The starting design was a nanobody (VHH) directed against a YlxR domain-containing protein from Bacillota.

Target: MKKIPMRMCVVTRERYPKMELLRIVKTSDGIVVDKTGKVNGHGCYIKRDIEVLNKARKNKILNRIFECDIDESIYEEIEKNID

Starting design: EVQLLESGGGLVQPGGSLRLSCAASGFRSRFGYLYWVRQAPGKGPEWVSTISSNEKFKYYADSVKGRFTISRDNSKNTLYLQMNSLRAEDTAVYYCAKFSTGPGLSSLLYRGQGTLVTVSS

Co-folded model of the target and the binder:
């Protein structure tokens, strides 16, 4: 089988198929949720799961990764993409 | 244990349609993302389509976009693939599949025994 891309969720620290994850990228214009995989920049991946989102928010995981404050609108956008 | 059973394959003429089903069982609560994969004679496996558990996220290989539609019925634990405008190159054994984390590995692929689709004049 052609290899399915795998990525690590920064919250669970486990690897999942890339299609099951949501990519978040720090760009020169700020933090964005990358739904296409085509946004330029170094990003991270999180599982599309409400408990994972809640843990990321509580433990400020994205703040540490991106070394900046994370606007509430970013968490709201992630929530729209939960499975 | 997880069990996946594909059905609905058969012989069909080019331009025809076929609907595949996959009965999923052995998971206690939810299956998460489900996949269709196919393997043509003499070729390696090829990813075809993926659907999320809440059906909000559907993905297709470029080779099937616009012709195939993935769907699921979570009340019946059943995955579907509606295949329209079939072509000879769609001839393959079709598998439904699920990825899960296994021991010592980042992910394991579970699949059924497959159902044969033959597209020929």
């Amino acid at each position: 089988m052609k290899k399915i891309p795998m990525r690590m969720c920064v919250v669970t620290r486990e690897r999942y198929p890339k299609m099951e994850l949501l990519r978040i990228v720090k760009t020169s214009d700020g933090i964005v949720v990358d739904k296409t995989g085509k946004v330029n920049g170094h990003g991270c991946y999180i599982k599309r799961d409400i408990e994972v989102l809640n843990k990321a928010r509580k433990n400020k995981i994205l703040n540490r990764i991106f070394e900046c404050d994370i606007d509430e609108s970013i968490y709201e956008e992630i929530e729209k993409n939960i499975d | 244990e997880v069990q996946l059973l594909e059905s609905g394959g058969g012989l069909v003429q080019p331009g025809g349609s076929l609907r595949l089903s996959c009965a999923a069982s052995g998971f206690r609560s939810r299956f998460g993302y489900l996949y269709w994969v196919r393997q043509a004679p003499g070729k390696g496996p090829e990813w075809v389509s993926t659907i999320s558990s809440n059906e909000k996220f559907k993905y297709y290989a470029d080779s099937v976009k616009g012709r195939f539609t993935i769907s699921r019925d979570n009340s019946k634990n059943t995955l579907y693939l509606q295949m329209n405008s079939l072509r000879a190159e769609d001839t393959a054994v079709y598998y439904c599949a699920k990825f899960s984390t296994g021991p010592g590995l980042s992910s394991l692929l579970y699949r059924g025994q497959g159902t044969l689709v033959t597209v020929s004049s």

All structures and outcomes were computed rather than measured, with each replacement's effect inferred from the predicted interface. Numbering runs sequentially along each chain, not by an antibody scheme.

The binder's CDR2 gathered around the target's last residue, Asp83, which hydrogen-bonded to binder Ser52, Ser53 and Asn54 and lay against Phe57. In CDR1, Tyr33 and Tyr35 met target Glu20, while Phe99 in CDR3 rested on target Ile4 and Pro17. Binder Trp47, Thr50 and Tyr59 helped cover target Met19, and binder Val37, Pro45 and Leu109 touched target Met1.

## Mutant 1: Y35L, K56D, F57T, L109M

Predicted affinity after these replacements stood far below that of the starting design, and no reliable pose emerged. Binder Tyr35 had hydrogen-bonded to target Glu20, which leucine's side chain cannot do, and threonine offered less surface than the Phe57 ring. K56D also put a negative charge near target Asp83. Any of these could have contributed.

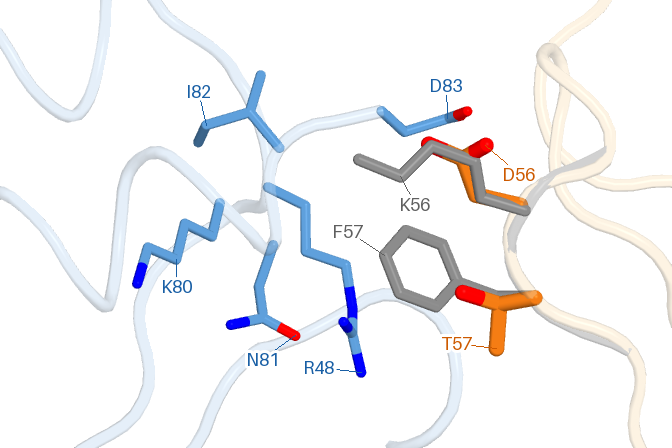
F57T and K56D laid onto the earlier pose near target Arg48, Lys80 and Asp83, with old side chains gray, new ones orange and target residues blue. These views use one predicted model apiece and draw its polar contacts as dashes; some don't hold up in repeat predictions, and the text doesn't count them.

## Mutant 2: Y33H, K56I, F57E, Y59V

The computed verdict on this set was much worse binding. The binder could not be placed with confidence. It had given up the rings lying against target Glu20, Arg48, Asn81 and Met19, and its new Glu57 may have been repelled by target Asp83.

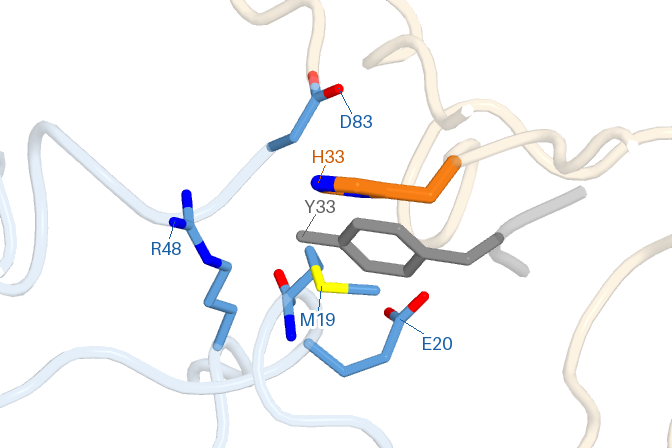
Y33H beside target Met19, Glu20, Arg48 and Asp83.

## Mutant 3: S53R

S53R, in CDR2, was expected to strengthen the complex, and this mutant became the working design. Arginine kept the backbone hydrogen bond to target Asp83 but lost the one from serine's side chain. Binder Tyr33 and Asn54 also shed contacts with Asp83, while Lys56 and Phe57 reached target Ile82. Arg53 formed no salt bridge, so the gain may have come from this rearrangement or from added positive charge near an acidic chain end.

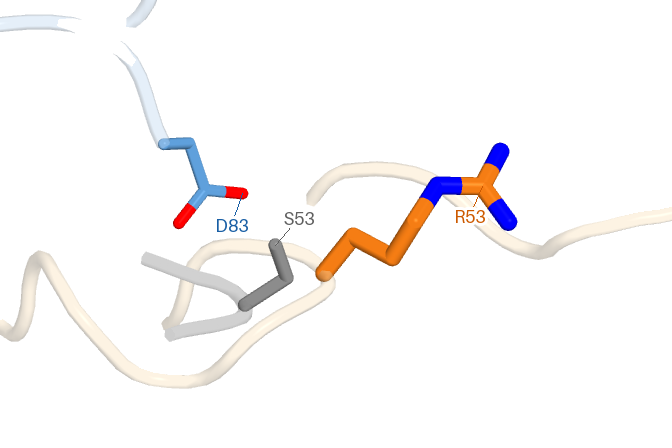
S53R beside target Asp83.

## Mutant 4: Y33F

The Y33F change was predicted to be roughly neutral for binding and was not kept. Phenylalanine still lay against target Glu20 and also touched Asp83, suggesting that the hydroxyl was dispensable. Nearby, binder Asn54 gained hydrogen bonds to target Ile82 and Asp83, while Lys56 and Phe57 let go of Ile82.

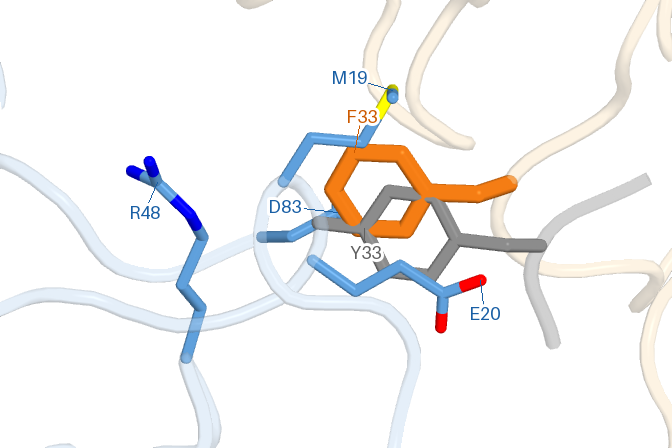
Y33F with target Met19, Glu20, Arg48 and Asp83.

## Mutant 5: Y35K, F57Y, T101N, S107R

Modelled affinity with these replacements fell far below that of the working design, with no dependable pose. Lysine might seem a good partner for target Glu20, but it lacked the ring that binder Tyr35 had set against target Pro17. Its effect could not be separated from the added hydroxyl at binder position 57 or the CDR3 replacements near target Met6 and Glu14.

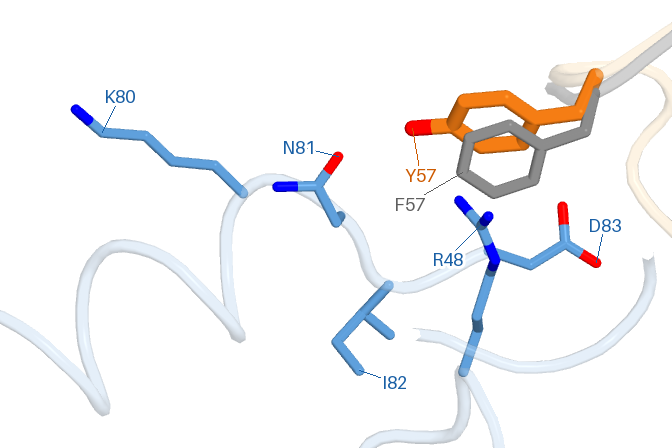
F57Y laid onto the earlier pose, near target Arg48 and Lys80 through Asp83.

## Mutant 6: Y35N, N54E, F57Y, T101Y

Binding was computed to worsen greatly with this combination, and the complex was too uncertain to read. Binder Asn35 was probably too short to reproduce tyrosine's bond to target Glu20, and Glu54 brought a like charge toward target Asp83. T101Y added bulk where threonine had only grazed target Glu14 and Tyr16.

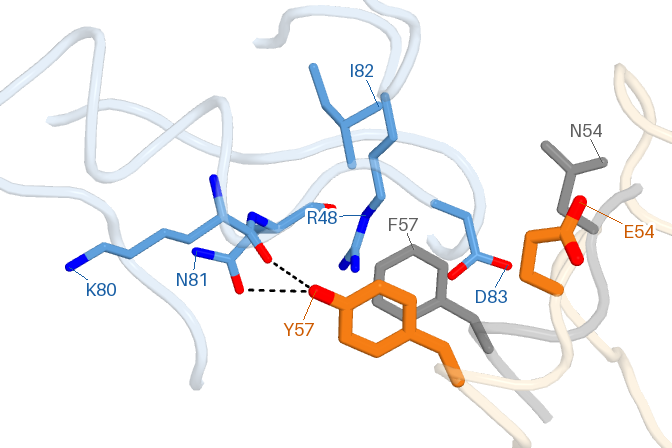
F57Y and N54E near target Arg48, Asn81 and Asp83.

## Mutant 7: Y35L, K56N, F99H, L109V

These replacements were expected to weaken the complex severely. No trustworthy pose was found. Plausible causes included the loss of binder Tyr35, a shorter side chain where Lys56 had reached the backbone of target Lys80 and Ile82, and a polar histidine facing target Ile4 and Pro17.

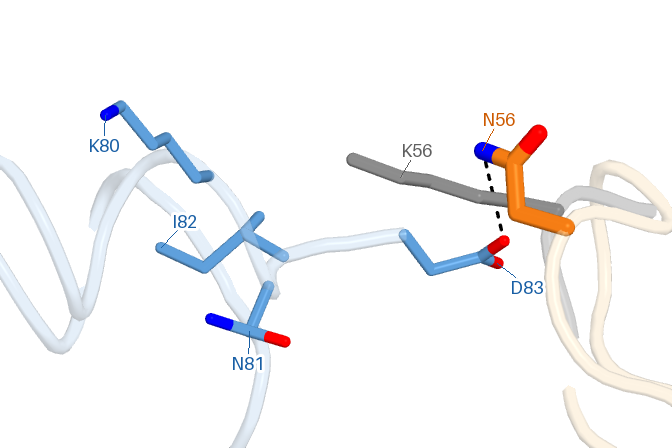
K56N beside target Lys80 through Asp83.

## Mutant 8: Y33F, N54R, E55G, S107R

Together these changes helped predicted binding, and all entered the working design. Binder Arg54 formed a salt bridge with target Asp83, and Gly55 bonded to Asp83 through its backbone, where glutamate had hardly made contact. In CDR3, Arg107 traded serine's contact with target Met6 for a salt bridge to Glu14. Binder Phe33 lay against target Glu20 and Arg48.

Better charge matching was a likely explanation, though no single replacement could be credited. Y33F alone had been about neutral, and S107R had also been part of the much poorer mutant 5.

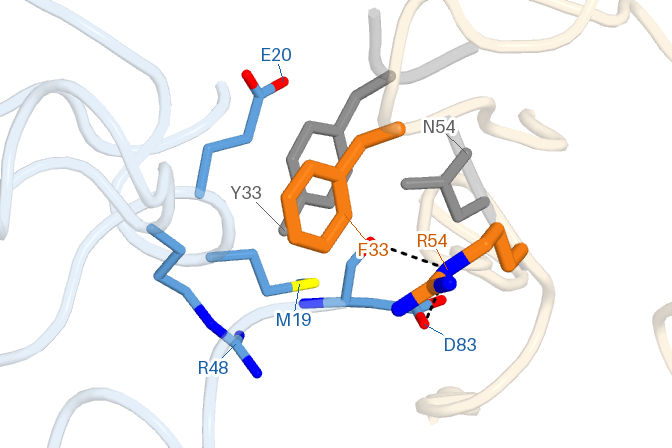
Y33F and N54R with target Met19, Glu20, Arg48 and Asp83.

## Mutant 9: Y35V, T50V, R54Y, F99Y

Predicted affinity after this set lay far below the working design's, and the binder's position was unresolved. The mutant removed the groups behind the hydrogen bond from binder Tyr35 to target Glu20 and the salt bridge from Arg54 to target Asp83. F99Y also added a hydroxyl that may have suited the nonpolar patch of target Ile4, Met6 and Pro17 poorly.

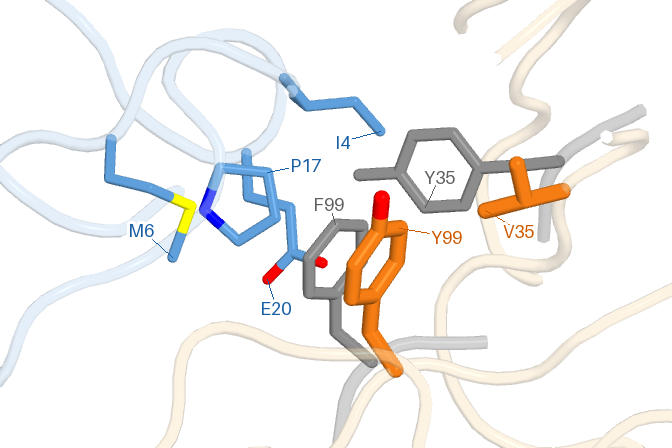
F99Y and Y35V near target Ile4, Met6, Pro17 and Glu20.

## Mutant 10: F33L, T50I, F99L, R107Y

The modelled verdict here was sharply worsened binding. No credible pose remained, even with binder Tyr35 intact. The leucines may have covered the target less well than the rings at positions 33 and 99, and Tyr107 could not keep the salt bridge to target Glu14.

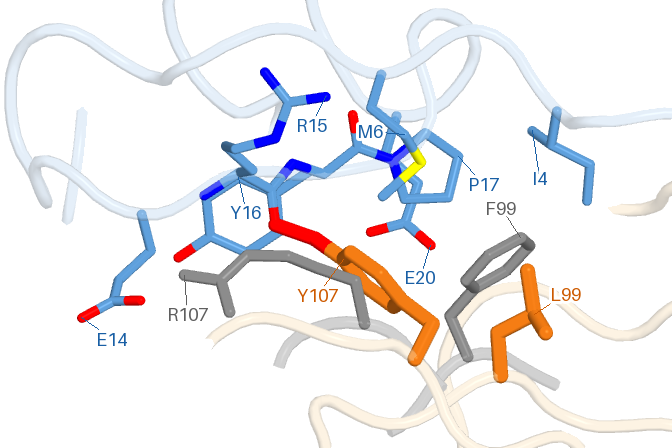
F99L and R107Y near target Ile4, Met6, Glu14 and Pro17.

## Mutant 11: T50I, R53Y, F99A, R107P

This combination was expected to weaken the complex. In a shifted pose, binder Ala99 touched target Pro17 but no longer Ile4 or Met6, and Pro107 met Met6 instead of pairing with Glu14. These losses probably mattered, whereas binder Ile50 stayed against target Met19 and Tyr53 made a backbone bond to Asp83. The contacts did not explain why this mutant suffered less than mutant 10.

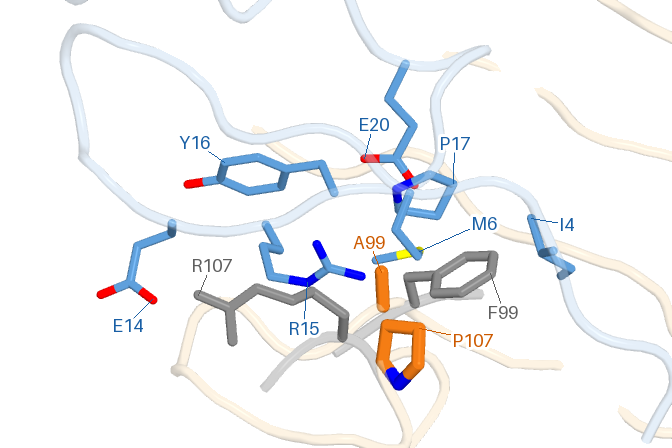
F99A and R107P near target Ile4, Met6, Glu14 and Pro17.

## Mutant 12: F33L, R53E, R54L, F57L

These changes badly hurt computed binding and left no reliable pose. Binder Arg53 and Arg54 had both bonded to target Asp83, so reversing one charge and removing the other probably disfavored that site. The rings lying against target Glu20, Arg48 and Asn81 were lost at the same time.

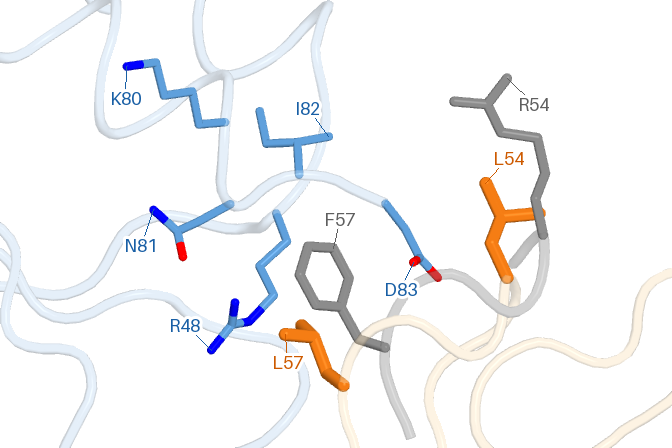
F57L and R54L near target Arg48, Asn81 and Asp83.

## Mutant 13: S106M

Predicted affinity after S106M stood about level with that of the working design, which was retained. This CDR3 serine had no lasting contact, whereas methionine lay along target Glu14 and Arg15. Binder Phe99 meanwhile lost touch with target Met6, which may have offset any gain.

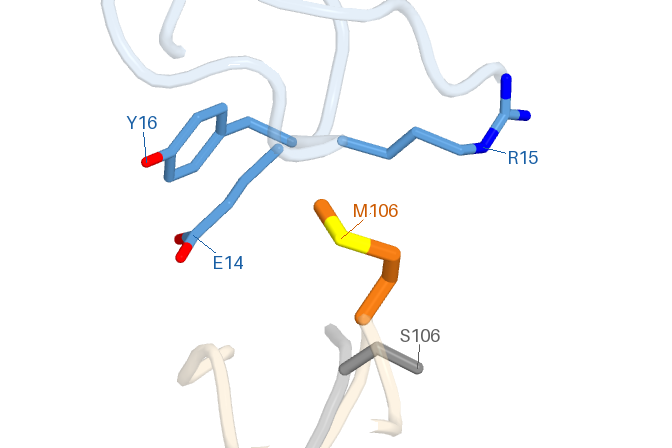
S106M beside target Glu14, Arg15 and Tyr16.

## Mutant 14: S52K, R53K, G55T, Y59T

With these CDR2 replacements, the predicted verdict was worse binding. Binder Lys52 gained a salt bridge to target Asp83, but Lys53 disengaged, and positions 54 and 55 lost their backbone bonds to Asp83. Binder Thr59 only brushed target Met19 and lacked tyrosine's bond to Arg48. The new charge pair apparently could not make up for the disturbed loop fit.

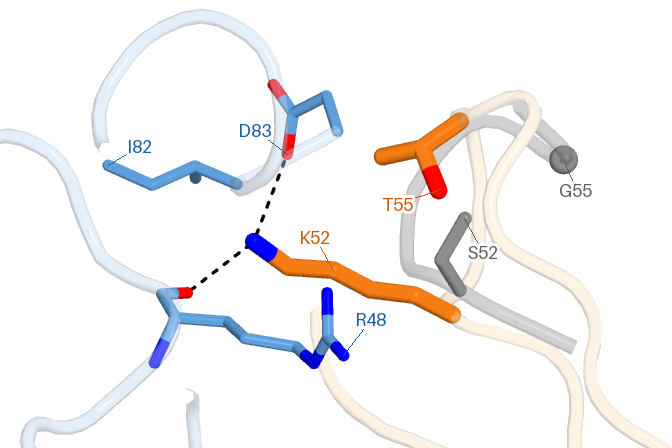
S52K and G55T beside target Arg48, Ile82 and Asp83.

## Mutant 15: F33Y, T50R, S52Y, R53S

This set was expected to weaken the complex greatly, and it yielded no convincing pose. F33Y and R53S restored starting residues. Of the others, T50R put a long, charged side chain where threonine had touched target Met19, and S52Y may have crowded the site where serine had bonded to target Asp83.

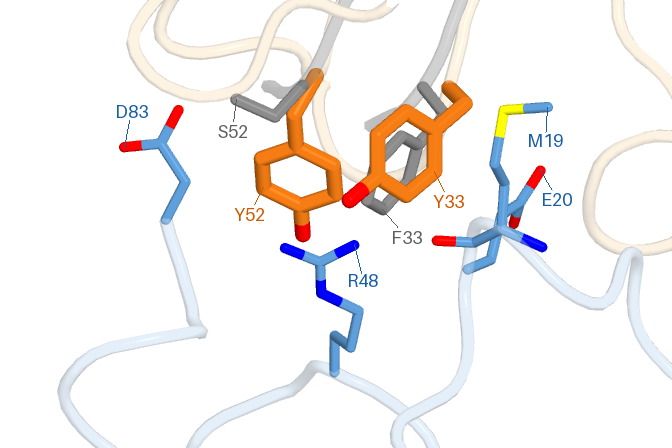
F33Y and S52Y laid onto the earlier pose, near target Met19, Glu20, Arg48 and Asp83.

## Mutant 16: S29F, G32D, P103S, L109Y

These changes helped modelled binding and were kept. None of the replaced residues had been in steady contact. Binder Tyr109 now rested on target Met1 and Ser103 grazed Glu14, while Phe29 and Asp32 in CDR1 made no lasting contact.

Binder Arg53 also left target Asp83 for a salt bridge with Asp49, despite coming close to the positive Lys47. The gain could have come from this indirect change, from the Met1 contact, or from both.

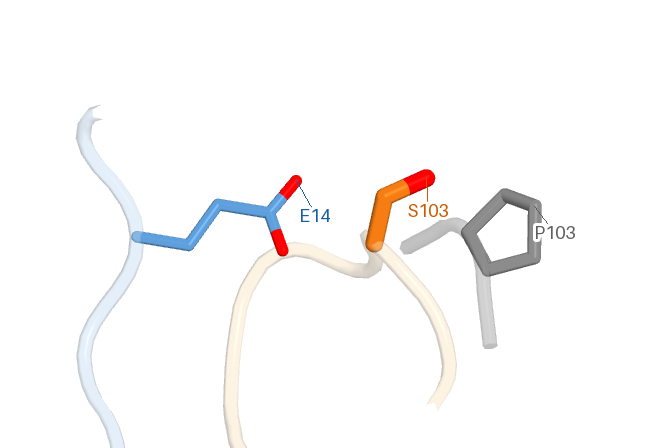
P103S beside target Glu14.

## The resulting design

Mutant 16 was the best overall and was predicted to bind far better than the starting design, with a confidently modelled interface. It carried S29F, G32D, Y33F, S53R, N54R, E55G, P103S, S107R and L109Y.

Final design: EVQLLESGGGLVQPGGSLRLSCAASGFRFRFDFLYWVRQAPGKGPEWVSTISRRGKFKYYADSVKGRFTISRDNSKNTLYLQMNSLRAEDTAVYYCAKFSTGSGLSRLYYRGQGTLVTVSS

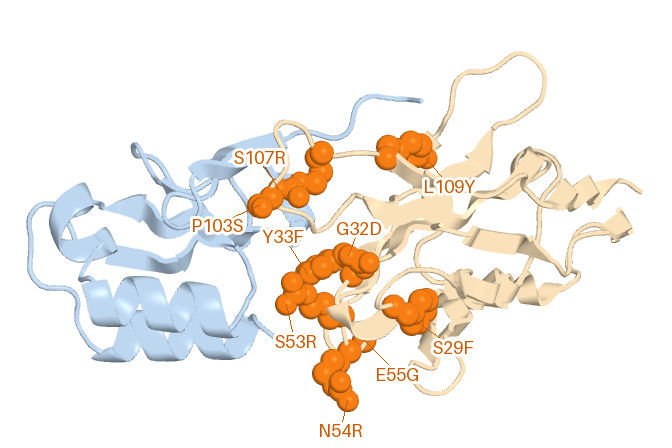
The whole final complex, with the target pale blue, the binder pale orange and side chains that differ from the start as orange spheres.

## What the target wanted

The predictions favored a positively charged CDR2 whose backbone could hydrogen-bond to target Asp83: a small Ser52, arginines at 53 and 54, Gly55 and Lys56. Arg53 could also reach target Asp49, and Arg107 in CDR3 matched target Glu14. Only S53R showed a benefit on its own.

Aromatic binder residues carried much of the remaining interface. The favored arrangement had Tyr35 bonded to target Glu20, Tyr59 bonded to Arg48, Phe57 against Asn81 and Asp83, Phe99 on Ile4 and Pro17, and Tyr109 on Met1. Position 33 accepted phenylalanine or tyrosine, while binder Trp47 and Thr50 covered target Met19.

The predictions disfavored every mutant that replaced binder Tyr35, Phe57, Tyr59 or Phe99, added an acidic residue to CDR2, or enlarged position 50 or 52. Those replacements always came with others, so they marked changes to avoid without establishing the cost of each.